Biochemist: The target is a Nudix hydrolase domain-containing protein from Bacteria candidate phyla.

Target sequence: MKKVTKILMFAYRNNNGRIEFFVQHHHDGYKNVLSGHVGDNIPDETLEQAARRETVEEFGVEPISVTNLNHKEVVDLKAQNKLSTEWAFLIEIPNTDVHYLEGNEEHGWYTLDKLEEALTWPNHQRVLPKIRKILGG

Starting minibinder: MRRLTRAERRRRRRLREERYPLNRQIIAAMKRGILPPDTAQDAPELFREYSENPDNKELREAALAARREILKAIQ

Folding the sequences together gives this model.
């Protein structure tokens, strides 16, 4: 069985007072937050280091803040013989034109109130209460 | 990577066209409590990998087995 560790990236911007989250509109018909593998070719990479690196790789910007939500999800991908452990992060990015470096036309910006309905997967939806507690939304 | 023949492109399109309706059924079944969320998340990724690598026998066998189990559970 293959075991992987990932971070879940709840990345948001403050668009003139409007807090908006980046959501990928995946071509396979679902909507998700971005994720990234921890330690992929970087031995001893920490979760926070992965979250910062992925923000630069995916958005081309340094994050304004990176907050570990201390929220773990385990996904048993039996058909792939894979166990994925996923740690959630709240990431503020600059309110500038950002390019999602792979497939930057297949995304949307969602307020927190819209995010639960937009996200397809329950393990992503389960993070939202912690985000709401932090952001007051 | 490598160039696809006309037949390979047609096969990939057909597999893609079959995949998207099944993905919608999988998501709906998950929301109704019929299909476990981990299974619903697992299968679309596997089906995509198969559709992009249709000559990989191990992926084909895993994808077809997963498809059978899902359709059995949904029916």
């Amino acid at each position: 069985m293959k075991k992987v560790t990932k971070i879940l990236m709840f990345a948001y911007r403050n668009n003139n007072g409007r807090i908006e989250f980046f959501v990928q509109h995946h071509h396979d018909g679902y909507k998700n937050v971005l994720s990234g593998h921890v330690g992929d070719n970087i031995p001893d990479e920490t979760l926070e280091q992965a979250a910062r690196r992925e923000t630069v790789e995916e958005f081309g910007v340094e994050p304004i803040s990176v907050t570990n939500l201390n929220h773990k999800e385990v996904v048993d991908l039996k058909a792939q013989n894979k166990l994925s452990t996923e740690w959630a992060f709240l990431i503020e990015i600059p309110n500038t034109d950002v390019h999602y470096l792979e497939g930057n036309e297949e995304h949307g910006w969602y307020t927190l109130d819209k995010l639960e309905e937009a996200l397809t997967w329950p393990n992503h939806q389960r993070v939202l209460p912690k985000i709401r507690k932090i952001l007051g939304g | 990577m490598r160039r696809l023949t006309r037949a390979e492109r047609r096969r990939r399109r057909r597999l893609r066209e079959e995949r998207y309706p099944l993905n919608r059924q999988i998501i709906a079944a998950m929301k109704r409590g019929i299909l476990p969320p981990d299974t619903a998340q697992d299968a679309p990724e596997l089906f995509r990998e198969y559709s992009e690598n249709p000559d990989n026998k191990e992926l084909r066998e895993a994808a077809l087995a997963a498809r059978r189990e899902i359709l059995k559970a949904i029916q």

Structural biologist: Every structure and binding effect here is a computed prediction, not an experimental finding.

Biochemist: What do the binder swaps D38H and A40R, in helix 2, do to the interaction?

Structural biologist: They are predicted to loosen it greatly. D38 lies against the target's V75 and hydrogen-bonds to its D76 backbone, while A40 just grazes its W121. The bulkier pair yields no reliable pose, so I can't separate their effects.

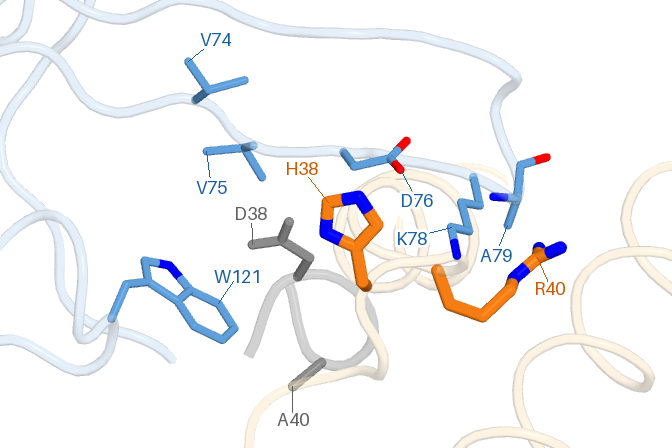
D38H and A40R, overlaid on the parent's pose near target V75, D76 and W121, with old side chains gray, new ones orange and target residues blue. In every panel, a dashed line is a polar contact in that particular model; the text counts only contacts that most of the models share.

Biochemist: Is D38E likely to gain or lose affinity?

Structural biologist: It is predicted to lose affinity. Glutamate keeps the charge but only brushes target V74 through L77, without the backbone hydrogen bond. Aspartate's shorter reach seems to fit better.

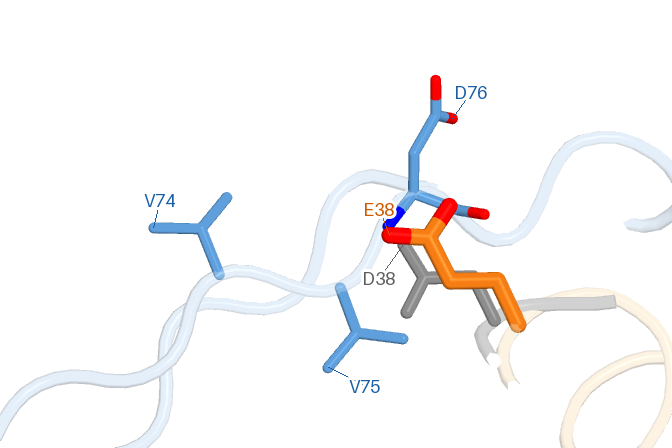
D38E beside target V74, V75 and D76.

Biochemist: True or false: A40E with R48K, both in helix 2, binds less tightly than the parent sequence.

Structural biologist: True, far less tightly in the prediction. R48 rests against target H26 in the parent sequence, but this variant has no dependable placement. Crowding near target W121 or losing arginine's broad tip could be responsible.

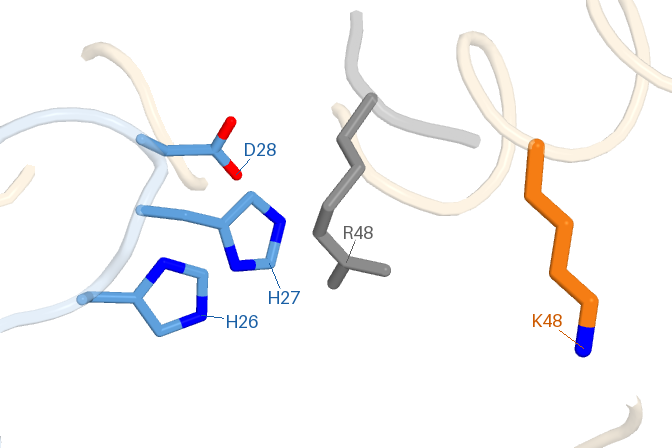
R48K, overlaid on the parent's pose near target H26, H27 and D28.

Biochemist: How does binding shift, if at all, with Q41L and D42H in helix 2?

Structural biologist: Predicted binding drops sharply. Q41 touches target W121, and D42 hydrogen-bonds to the target's K78 and A79 backbone and to Q80. No trustworthy pose remains. A carboxylate suits backbone amides at a helix's start, which histidine may not match, though Q41L could also matter.

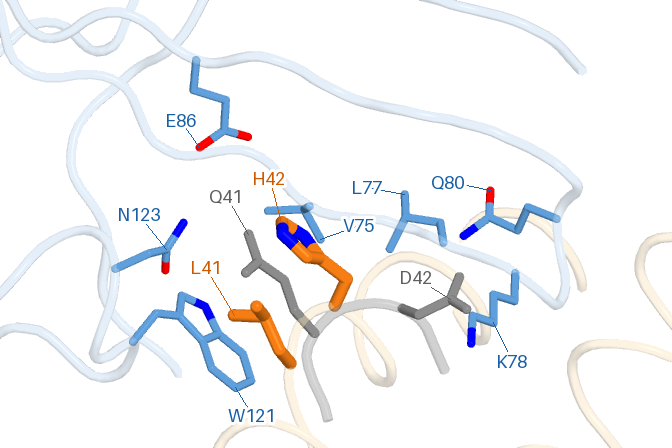
D42H and Q41L near target L77, K78, Q80 and W121.

Biochemist: Would Y20R, in helix 1, hold the target more firmly?

Structural biologist: Yes, more firmly in the model. Arginine gives up tyrosine's packing against target H27 and D28 but keeps the hydrogen bond to the H27 backbone. Binder R48 also gains a hydrogen bond to target Y30, so the benefit may be indirect. This becomes the parent sequence.

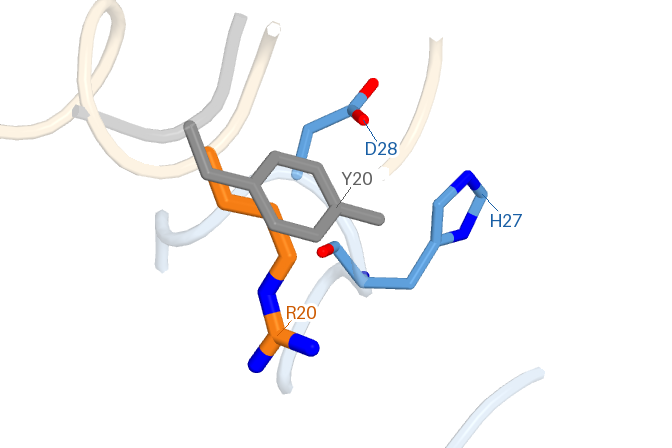
Y20R beside target H27 and D28.

Biochemist: What does D38E do to the interaction on this background?

Structural biologist: It loosens the predicted interaction again. The hydrogen bond to the target's D76 backbone and the contact with V75 disappear, and glutamate's charge sits near D76's own. Repulsion may add to the poorer fit.

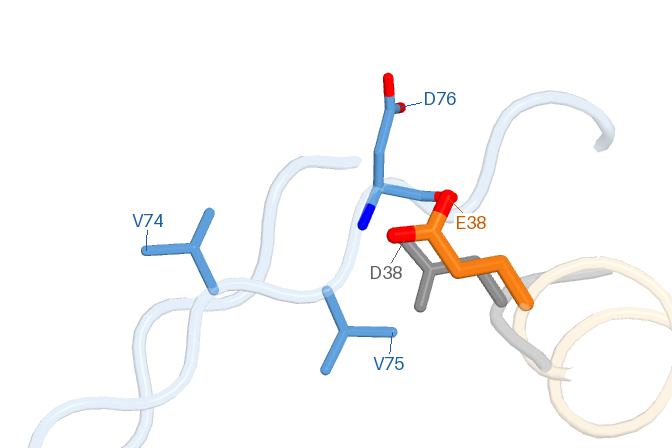
D38E near target V74, V75 and D76.

Biochemist: Is a variant with R19K in helix 1, plus P37L, D38G and Q41H in helix 2, likely to gain or lose affinity?

Structural biologist: A large loss is predicted. These swaps replace R19's salt bridge partner for target D28, the P37 ring against target P122, and the side chains meeting target D76 and W121. With no credible pose and so much changed, I can't blame any single swap.

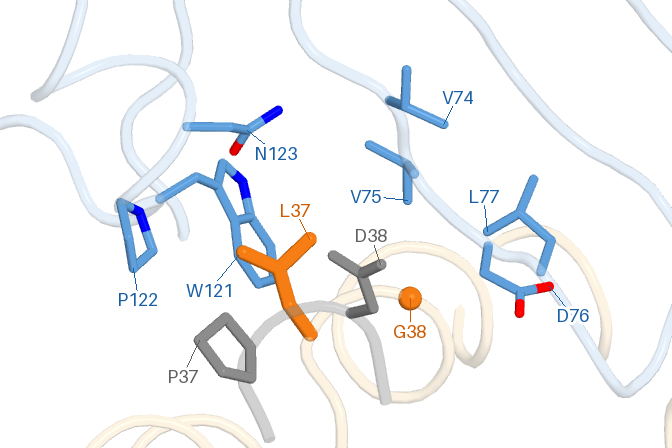
D38G and P37L near target V75, D76, W121 and P122.

Biochemist: True or false: R20Y, R24Q, P44I and A66Q, spread over all three helices, weaken binding.

Structural biologist: False; predicted binding is tighter. The restored Y20 lies along target H27, D28 and G29. Q24 hydrogen-bonds to the target's G29 backbone, where arginine had no lasting contact. I44 keeps proline's contact with target Y30 and adds W121, plausibly a good match of greasy side chain and aromatic rings. Q66 settles against target A79, which alanine hardly reached. No swap is isolated, and all four enter the parent sequence.

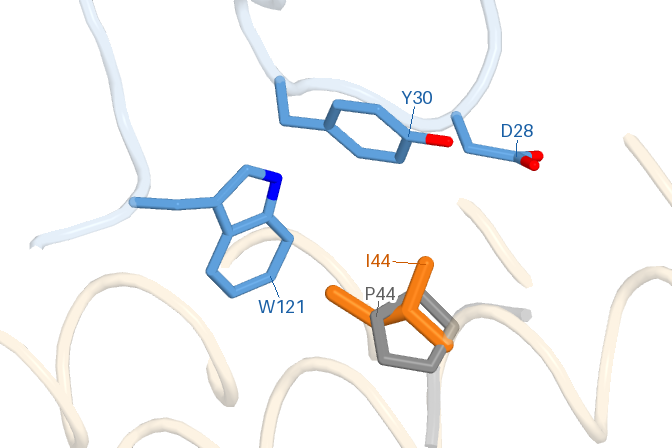
P44I beside target D28, Y30 and W121.

Biochemist: Does binding shift with E45S in helix 2?

Structural biologist: It hardly shifts in the prediction. Serine hydrogen-bonds to target Q80 as glutamate does, suggesting the charge is dispensable. Binder Q41 trades contact with target L77 for a hydrogen bond to N123, and binder D42 loses its bond to the Q80 backbone. The parent sequence keeps E45.

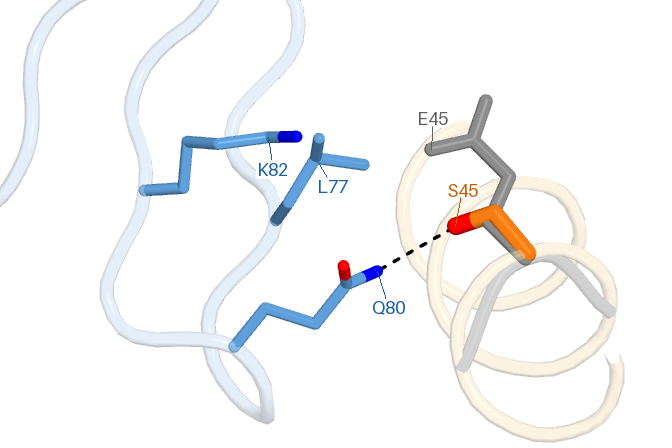
E45S near target L77, Q80 and K82.

Biochemist: Would A40L grip the target more firmly?

Structural biologist: No, far less firmly by prediction. Alanine only skims target W121, yet leucine alone leaves no convincing pose. Since the variants carrying arginine or glutamate here also fare badly, I infer there is room only for something small.

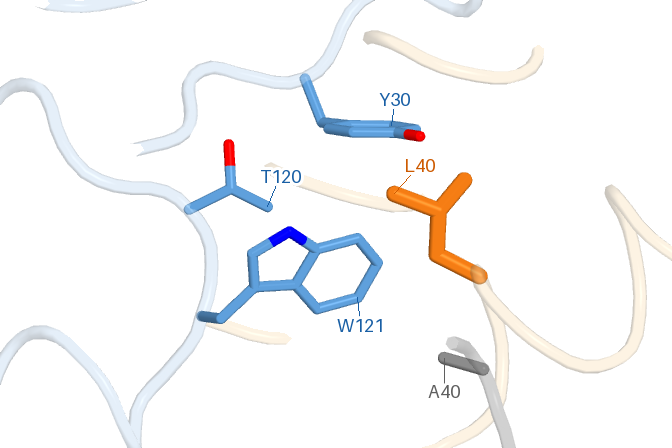
A40L near target Y30, T120 and W121.

Biochemist: What do D42E and, in helix 3, Q66Y do to the interaction?

Structural biologist: They loosen it in the model. E42 still bonds to the target backbone from K78 to Q80 but loses aspartate's other hydrogen bonds with Q80. Y66 touches target A79 as glutamine did. Binder E45 also loses Q80, and binder R16 and Q41 lose packing. The longer acid may displace its neighbors, but Y66 could contribute.

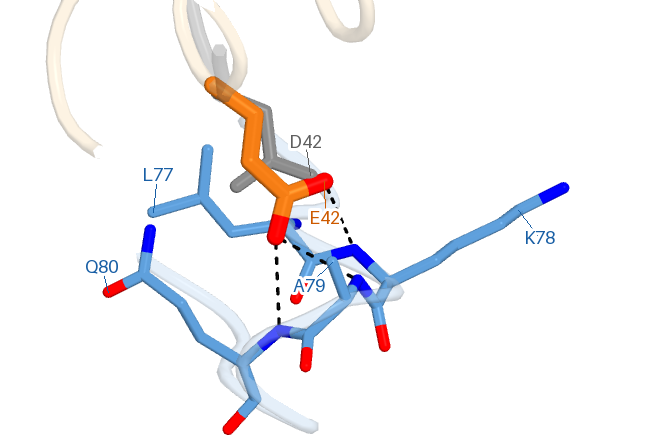
D42E beside target L77, K78, A79 and Q80.

Biochemist: Are L46E and R48W, in helix 2, likely to raise or lower affinity?

Structural biologist: They are expected to lower it greatly. R48 now has a salt bridge to target D28, a hydrogen bond to Y30 and contact with H26; tryptophan merely leans on H27. E46 keeps leucine's contact with target Q80 and adds A79, which binder Q66 loses. The missing polar bonds are a plausible cause, as is an acid in leucine's place.

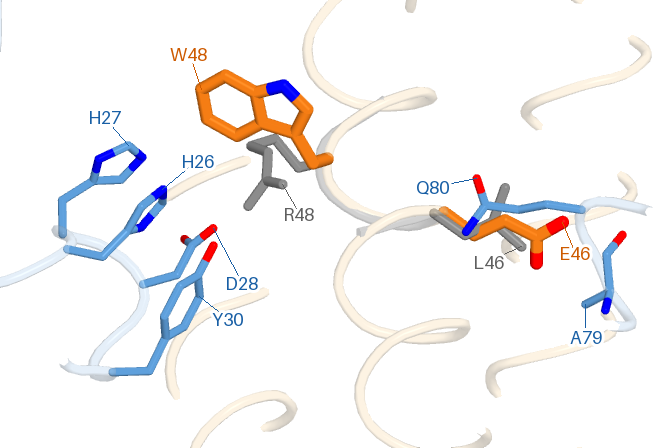
R48W and L46E near target H27, D28, Y30, A79 and Q80.

Biochemist: True or false: R13N with R16A, in helix 1, binds less tightly than the parent sequence.

Structural biologist: False; it is modelled to bind more tightly. Position 13 has no persistent target contact either way, and A16 still touches target H27. Binder R12 now reaches H27 and forms a salt bridge with target E105, while binder I44 gains contact with target D28 and Y20 loses it. Thinning the arginine cluster may free R12. Both swaps join the parent sequence.

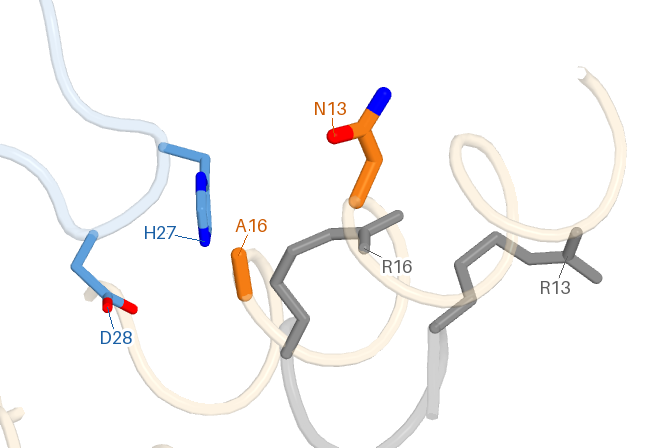
R16A and R13N near target H27 and D28.

Biochemist: Which way, if any, does I27Y in helix 1 move binding?

Structural biologist: Downward, the prediction says. Tyrosine keeps isoleucine's contacts with target Y30 and T120, and adds G29 and a hydrogen bond to the D28 backbone. However, binder R12 and A16 lose target H27, and the salt bridge to E105 goes. The larger ring may nudge the helix, costing more than it gains locally.

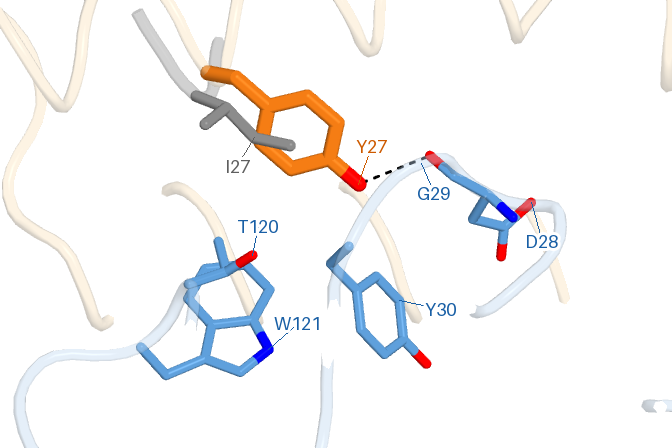
I27Y beside target D28, G29, Y30 and T120.

Biochemist: Would E45G with R48W hold on more firmly?

Structural biologist: No, less firmly in the model. Glycine can't keep the side-chain hydrogen bond to target Q80, and tryptophan drops the bonds to target D28 and Y30. Binder R12's salt bridge goes too. Both variants with W48 suffer, which hints that arginine matters, though neither isolates it.

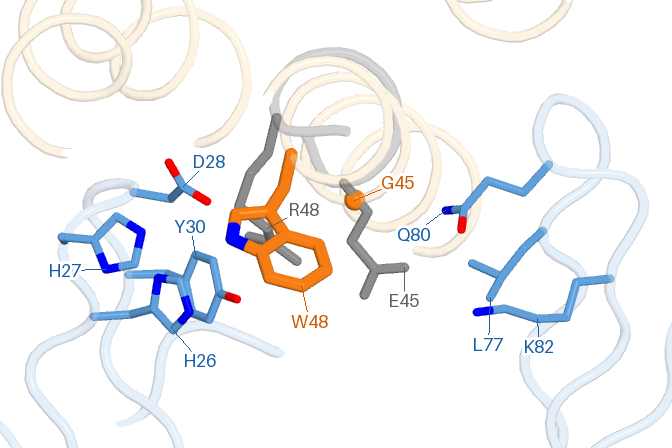
R48W and E45G near target H27, D28, Y30 and Q80.

Biochemist: What do N23L, in helix 1, and D42M do to the interaction?

Structural biologist: They are predicted to weaken it severely. N23 hydrogen-bonds to the target's D28 backbone, and D42 to its K78 through Q80 stretch. Neither hydrophobic replacement can supply those side-chain bonds, which may be why no reliable pose emerges.

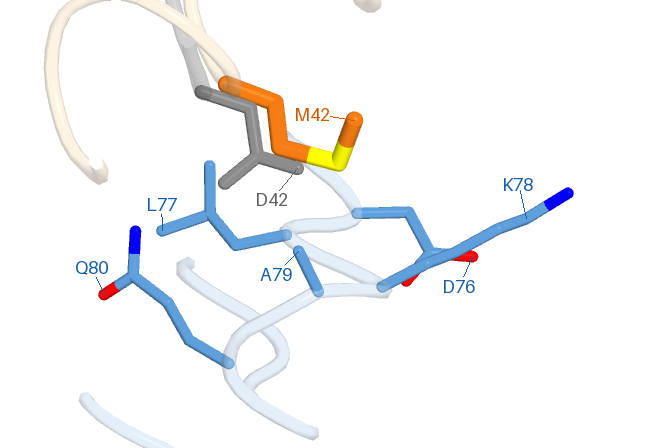
D42M near target L77, K78, A79 and Q80.

Biochemist: Which design comes out best overall?

Structural biologist: The one carrying R13N, R16A, R24Q, P44I and A66Q, with Y20 restored. Its predicted binding is far better than the starting design's, and its interface is modelled with confidence.

Final binder: MRRLTRAERRRRNRLAEERYPLNQQIIAAMKRGILPPDTAQDAIELFREYSENPDNKELREAALAQRREILKAIQ

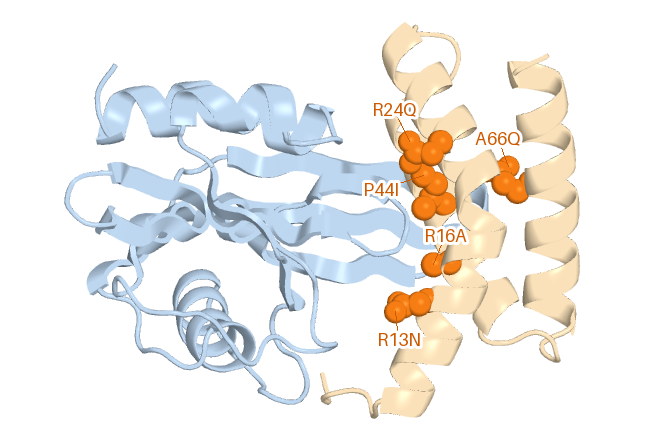
The final complex, with the target pale blue, the binder pale orange and side chains that differ from the start as orange spheres.

Biochemist: So what does this target want from a binder?

Structural biologist: The predictions favor short acids facing the target's backbone: binder D38 at D76, and D42 at K78 through Q80. Around the target's D28, G29 and Y30, they favor positive R19 and R48 and the hydrogen-bonding amides N23 and Q24. Binder R12 pairs with target E105 in the design with smaller, neutral residues at 13 and 16.

The target's Y30, T120, W121 and P122 form a patch covered by the binder's nonpolar I27, M30, P37 and I44, with Q41 alongside. Binder L46 and Q66 meet target A79, and position 45 accepts glutamate or serine for bonding to target Q80.

The clearest things to avoid, each predicted from a single swap, are lengthening D38, enlarging A40 and putting tyrosine at 27. Replacing R19, N23, D42 or R48 also looks unfavorable, but that evidence comes only from combined swaps.